# Mutating an antibody Fv against a DUF2470 domain-containing protein

One arginine stands out on the mostly helical site of this DUF2470 domain-containing protein. In the starting complex it meets both antibody chains, pairing with a light-chain aspartate while a light-chain tyrosine and a heavy-chain phenylalanine lie against it.

Target sequence: MPHIFESDVVAAILRHMNVDHADDNFLIARAFATASDLKITDAVMTDLDGHSGVWQITRAGIPEELRVPWPGGPIDERAAVRREIVALYDVACEKLGIEPRPH

Starting Fv: VH: QVQLVESGAEVKKPGSSVKVSCKASGGTFSTSAFSWVRQAPGRGLEWMGRFNVLRGIANYAQNFPGRVTITADKSTSTVYMELRSLTSDDTAVYYCARFGFWPTENVWGQGTMVTVSS VL: AIRMTQSPSTLSASVGDRVTITCRASQTISDFLAWYQQKPGKAPKLLIYDASSLYSGVPSRFSGSGSGTEFTLTISSLQPDDFATYYCQQLFDDPQFTFGQGTRLEIK

All structures and binding outcomes here are computer predictions, not measurements. Numbering runs sequentially along each chain and follows no antibody scheme.

## Design 1: light-chain p.Asp50Glu

The predicted effect is negative, so the starting Fv remains the working design. In CDR-L2, Asp50 forms salt bridges with target Arg78 and Arg82. Glutamate keeps the charge but gives no reliable pose, suggesting that side-chain length matters too.

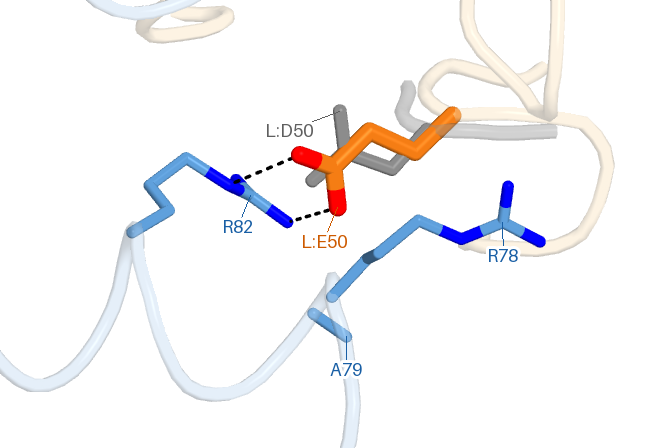
Light-chain p.Asp50Glu, old side chain gray and new orange, with target Arg78, Ala79 and Arg82 in blue. In every panel, a dashed line is a polar contact in that particular model; the text goes by what most predictions agree on, which may be fewer bonds.

## Design 2: heavy-chain p.Thr31Ser

This mutation has a positive predicted effect and is carried forward. Thr31 in CDR-H1 rests against target Asp23, whereas serine meets both Ala22 and Asp23, perhaps because losing a methyl lets it settle closer. Some contacts disappear elsewhere, including the salt bridge from heavy-chain Arg50 to target Asp20.

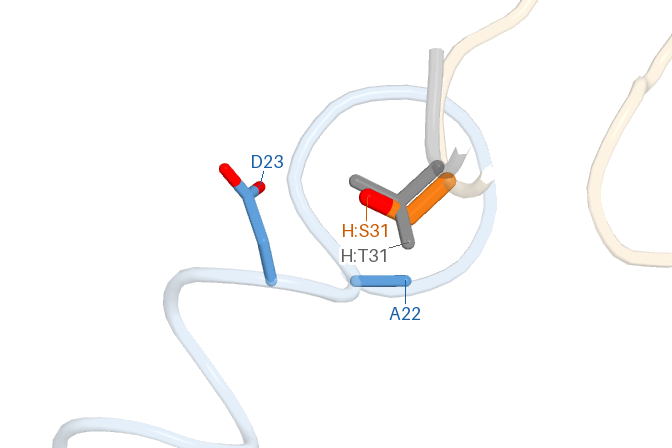
Heavy-chain p.Thr31Ser beside target Ala22 and Asp23.

## Design 3: light-chain p.Asp50Asn + p.Phe92Tyr

The predicted effect is strongly negative, and the pair is dropped. Asparagine removes the charge facing target Arg78 and Arg82, while tyrosine adds a hydroxyl where CDR-L3 touches target Asp8, Val9 and Ala12. Either could explain why no dependable complex emerges.

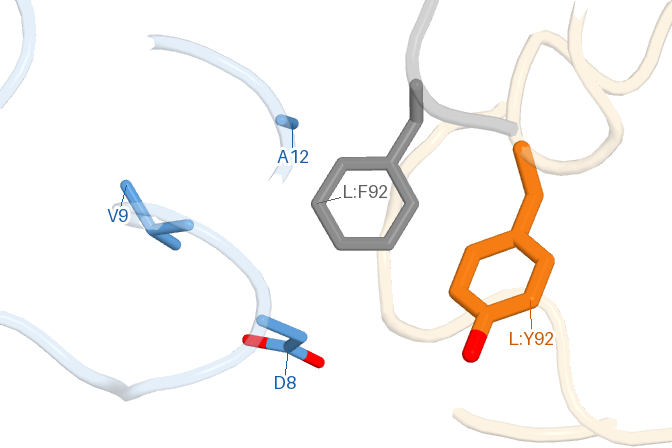
Light-chain p.Phe92Tyr near target Asp8, Val9 and Ala12.

## Design 4: heavy-chain p.Phe99Trp + p.Phe101Met, light-chain p.Tyr49Val

Together these have a strongly negative predicted effect, leaving the pose uncertain. In CDR-H3, Phe101 nestles among target Ile13, His16, Met17, His21 and Arg82, while Phe99 grazes target His16 and Asp20. Framework Tyr49 also leans on target Arg82. Removing both rings around that arginine is a plausible cause, though the bulkier tryptophan may contribute.

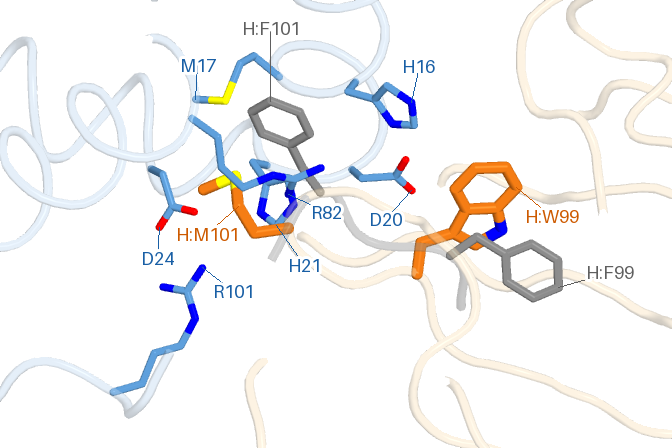
Heavy-chain p.Phe99Trp + p.Phe101Met laid onto the earlier pose, with target His16, Met17, Asp20, His21 and Arg82.

## Design 5: heavy-chain p.Ser31Gly, light-chain p.Ser30Gly + p.Phe32Trp + p.Leu91Phe

The set is discarded for a strongly negative predicted effect. Light-chain Phe32 covers target Val9, Ala12, Ile13, His16 and Arg78, and the light-chain Leu91 backbone hydrogen-bonds to that histidine. Larger rings may crowd this patch, and the glycines may loosen CDR-H1 and CDR-L1, but there is no trustworthy pose to check.

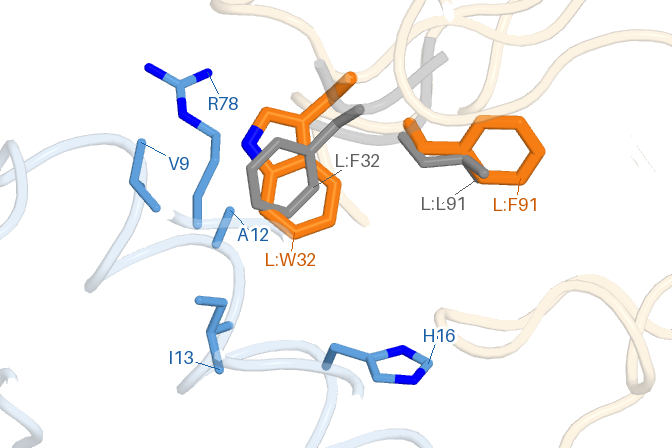
Light-chain p.Phe32Trp + p.Leu91Phe with target Val9, Ala12, Ile13, His16 and Arg78.

## Design 6: heavy-chain p.Arg55Lys

Here the predicted effect is strongly negative, with no settled binding mode. Arg55 in CDR-H2 only brushes target Asp42 and Val44, and lysine retains its charge, so the contacts do not explain the loss.

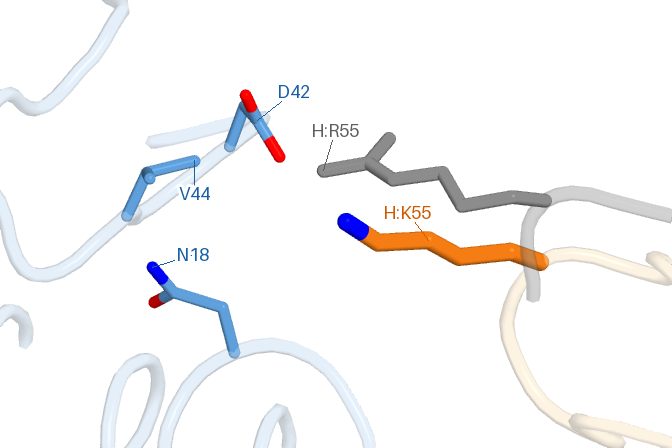
Heavy-chain p.Arg55Lys near target Asn18, Asp42 and Val44.

## Design 7: heavy-chain p.Leu54Tyr

A strongly negative predicted effect keeps design 2 as the working design. Leu54 in CDR-H2 hardly reaches target Ala22, and the tyrosine variant cannot be placed reliably. So faint a contact offers no clear reason.

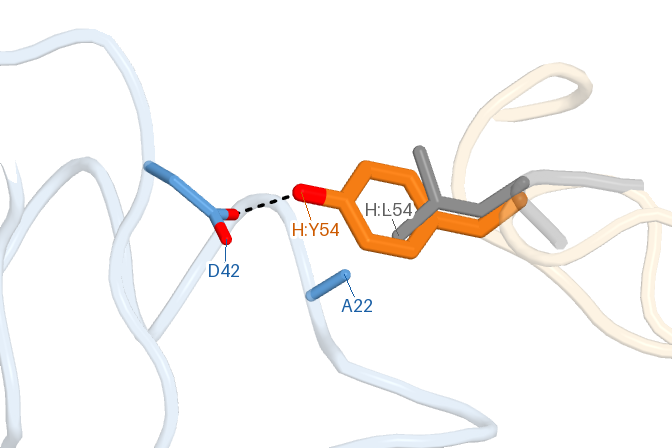
Heavy-chain p.Leu54Tyr near target Ala22 and Asp42.

## Design 8: light-chain p.Asp31Ser

The predicted effect is large and negative. Asp31 in CDR-L1 forms a salt bridge with target Arg78 that neutral serine cannot make. The pose becomes uncertain, so this particular working design may depend on that pairing.

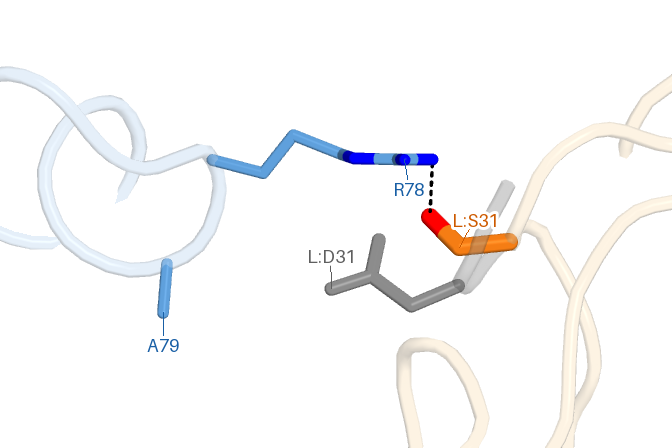
Light-chain p.Asp31Ser beside target Arg78 and Ala79.

## Design 9: heavy-chain p.Arg55His + p.Pro103Lys, light-chain p.Tyr49Phe

This combination has a strongly negative predicted effect and yields no convincing complex. Heavy-chain Pro103 skims target Arg82 and His103, so lysine could both relax CDR-H3 and bring like charges together. The loss of the peripheral heavy-chain Arg55, or of the light-chain Tyr49 hydroxyl beside target Arg82, may also matter.

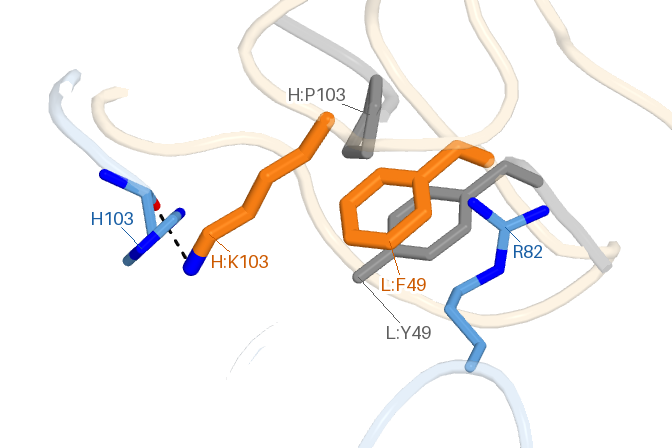
Heavy-chain p.Pro103Lys and light-chain p.Tyr49Phe with target Arg82 and His103.

## Design 10: light-chain p.Asp31Ser + p.Asp50Tyr

Again the predicted effect is strongly negative, and design 2 stands. Both carboxylates facing target Arg78 vanish, as does the salt bridge to target Arg82, and the pose is unresolved. Serine alone already does heavy damage, so the tyrosine's share is unknown.

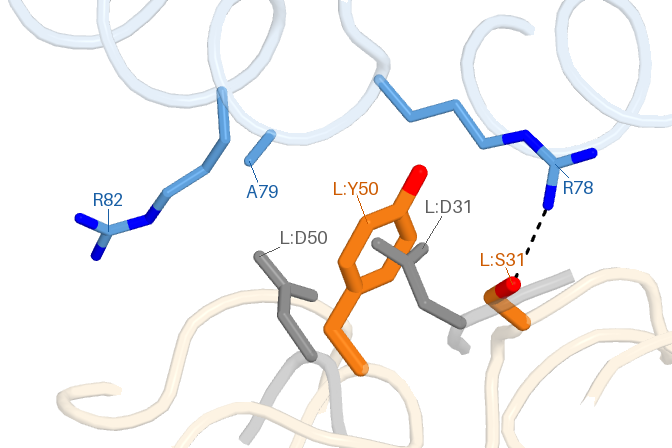
Light-chain p.Asp31Ser + p.Asp50Tyr facing target Arg78, Ala79 and Arg82.

## Design 11: heavy-chain p.Trp102Phe, light-chain p.Asp94Phe

The predicted effect is positive, making this the working design. In CDR-H3, Phe102 keeps tryptophan's packing against target Met17, His21, Ile85 and Val86, gives up Asp24 and His103, and adds Arg82. In CDR-L3, Asp94 touches only target Arg15, whereas Phe94 spreads across Arg15, His16, Val19 and Asp20.

Heavy-chain Arg50 regains its salt bridge, and heavy-chain Asn52 gains hydrogen bonds to target Asp20 and the Val19 backbone, although other hydrogen bonds are lost. Replacing an acid near target Asp20 with a broad ring plausibly helps, but neither mutation is tested alone.

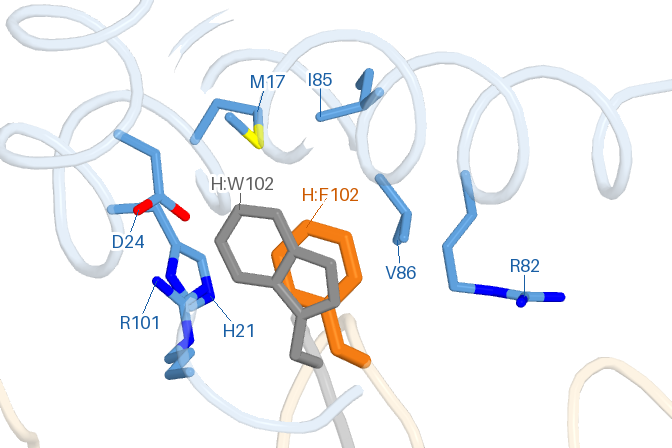
Heavy-chain p.Trp102Phe among target Met17, His21, Arg82, Ile85 and Val86.

## Design 12: heavy-chain p.Asn52Lys + p.Phe101Ser

Neither is kept, as the joint predicted effect is strongly negative. Lysine probably cannot reproduce Asn52's short-range hydrogen bonds from CDR-H2, and serine seems too small to replace Phe101 against target Ile13, His16, Met17, Arg82 and Ile85. No credible pose results.

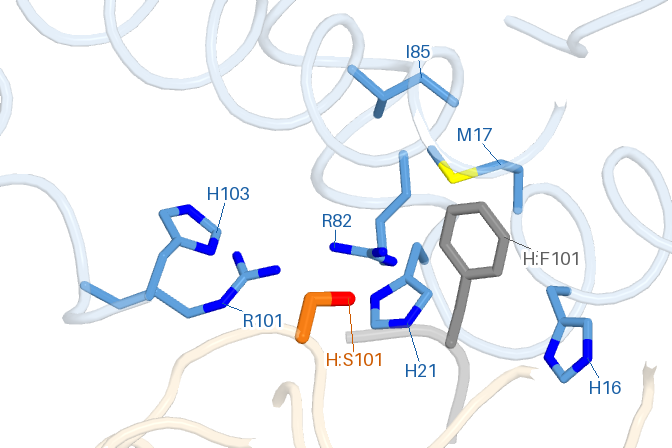
Heavy-chain p.Phe101Ser laid onto the earlier pose, with target His16, Met17, Arg82 and Ile85.

## Design 13: heavy-chain p.Ala33Pro + p.Thr104Glu, light-chain p.Asp31Gly + p.Ser53Leu

With a positive predicted effect, all four enter the working design. Pro33 in CDR-H1 sits against target Asp20, which alanine scarcely reaches. Leu53 gives CDR-L2 a new nonpolar contact with target Ala79, and Glu104 in CDR-H3 keeps threonine's contact with target His103. Heavy-chain Leu54 now meets target Ala22 and Asp23.

Light-chain Gly31 gives up the salt bridge to target Arg78, so that bridge is dispensable here, perhaps because the added packing compensates.

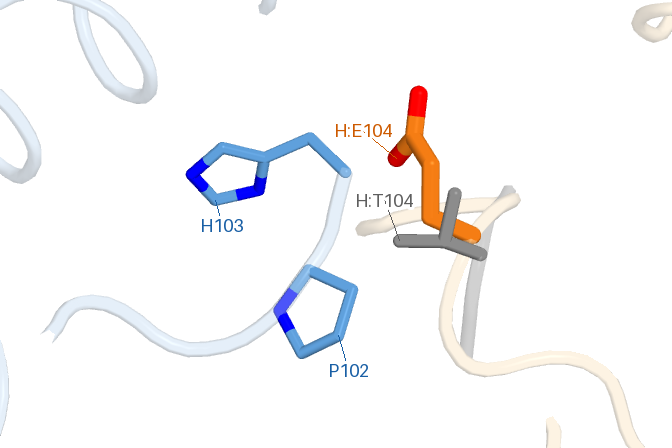
Heavy-chain p.Thr104Glu beside target Pro102 and His103.

## Design 14: heavy-chain p.Leu54Tyr + p.Arg55Lys, light-chain p.Tyr55Gln

The predicted effect is positive, and all three carry forward. Heavy-chain Tyr54 keeps the contacts with target Ala22 and Asp23. Heavy-chain Lys55 retains hydrogen bonds to the backbone of target Asn18 and Val19 but loses arginine's packing against Val19. Light-chain position 55 has no steady contact before or after.

These contacts do not explain the gain. Both heavy-chain mutations fare badly alone in designs 6 and 7, so CDR-H2's closer engagement, or the combination itself, may change what fits.

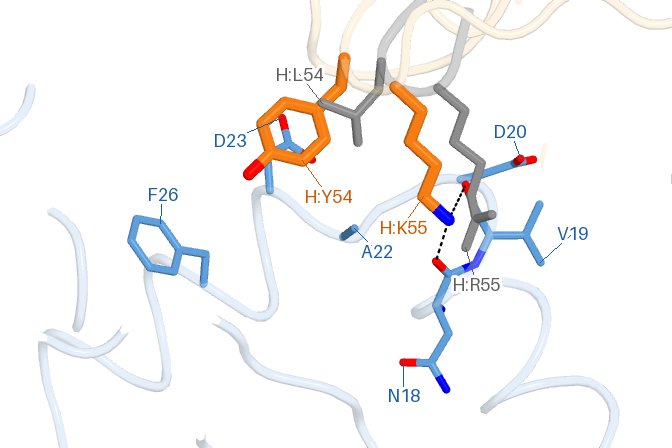
Heavy-chain p.Leu54Tyr + p.Arg55Lys with target Asn18, Val19, Ala22 and Asp23.

## Design 15: heavy-chain p.Thr28Ser + p.Tyr54Lys + p.Glu104Gln, light-chain p.Ser30Gly

This set's predicted effect is strongly negative, despite new polar contacts. Heavy-chain Lys54 forms a salt bridge with target Asp23 but leaves Ala22, and heavy-chain Gln104 adds a hydrogen bond to target His103. Meanwhile, heavy-chain position 28 loses its faint touch on target Arg101, and light-chain position 30 loses its backbone hydrogen bond to target Arg78. Heavy-chain Lys55 also releases target Val19. The losses may outweigh the new bonds, which must compete with water.

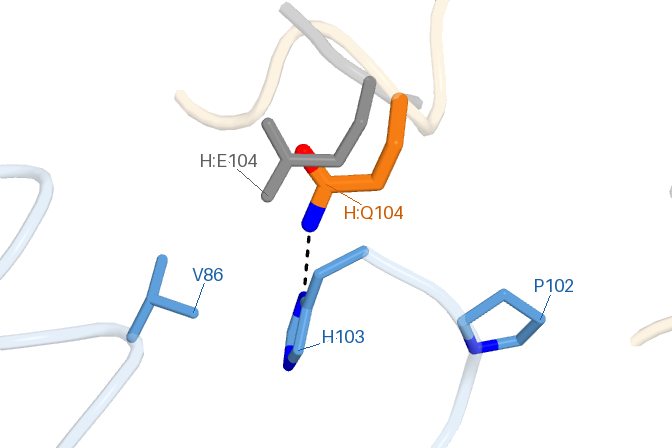
Heavy-chain p.Glu104Gln near target Val86, Pro102 and His103.

## Design 16: heavy-chain p.Pro33Gly, light-chain p.Gly31Ala

The predicted effect is strongly negative, with no reliable complex. Glycine removes the rigid ring lying against target Asp20, while alanine adds a methyl near target Arg78. Either might alter its loop's shape.

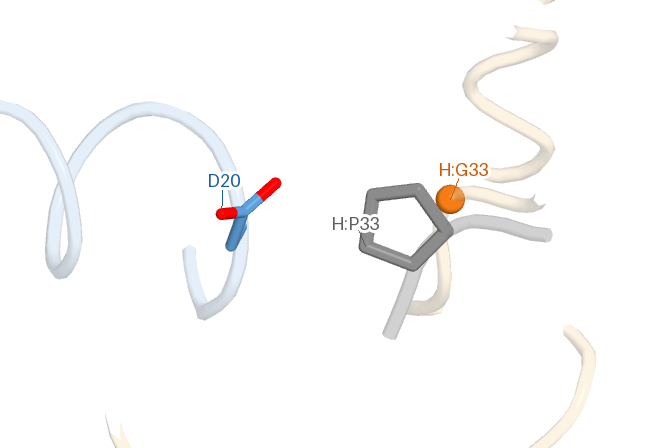
Heavy-chain p.Pro33Gly beside target Asp20.

## What this target wants

Design 14 is the best overall, with a confidently modelled interface and far better predicted binding than the start.

Final Fv: VH: QVQLVESGAEVKKPGSSVKVSCKASGGTFSSSPFSWVRQAPGRGLEWMGRFNVYKGIANYAQNFPGRVTITADKSTSTVYMELRSLTSDDTAVYYCARFGFFPEENVWGQGTMVTVSS VL: AIRMTQSPSTLSASVGDRVTITCRASQTISGFLAWYQQKPGKAPKLLIYDASLLQSGVPSRFSGSGSGTEFTLTISSLQPDDFATYYCQQLFDFPQFTFGQGTRLEIK

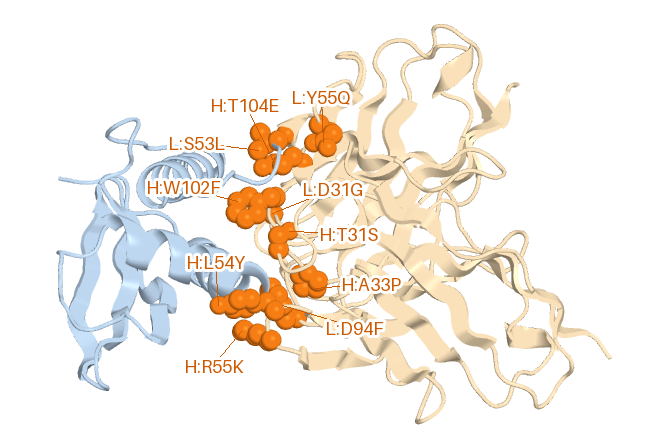
The final complex, target pale blue and binder pale orange, with side chains that differ from the start as orange spheres.

The predictions favor an aromatic core. Heavy-chain Phe101 and Phe102 cover the patch around target Met17 and Ile85, while light-chain Phe32, Phe92, Phe94 and Phe97 line the target helix from Ala12 to Asp20. Complementary charges surround it: light-chain Asp50 for target Arg78 and Arg82, heavy-chain Arg50 for target Asp20, and heavy-chain Glu105 for target Arg101. They also favor a small serine at heavy-chain 31 and, within the combinations tried, heavy-chain Pro33 and light-chain Leu53 for packing, with heavy-chain Asn52 and Lys55 donating hydrogen bonds to the target backbone.

They argue against lengthening or neutralizing light-chain Asp50 and, less directly, against removing the heavy-chain Phe101 ring or trading packing for extra polar bonds. Avoid treating heavy-chain 54 and 55 or light-chain 31 as independent choices, since their predicted preferences appear to depend on the rest of the Fv.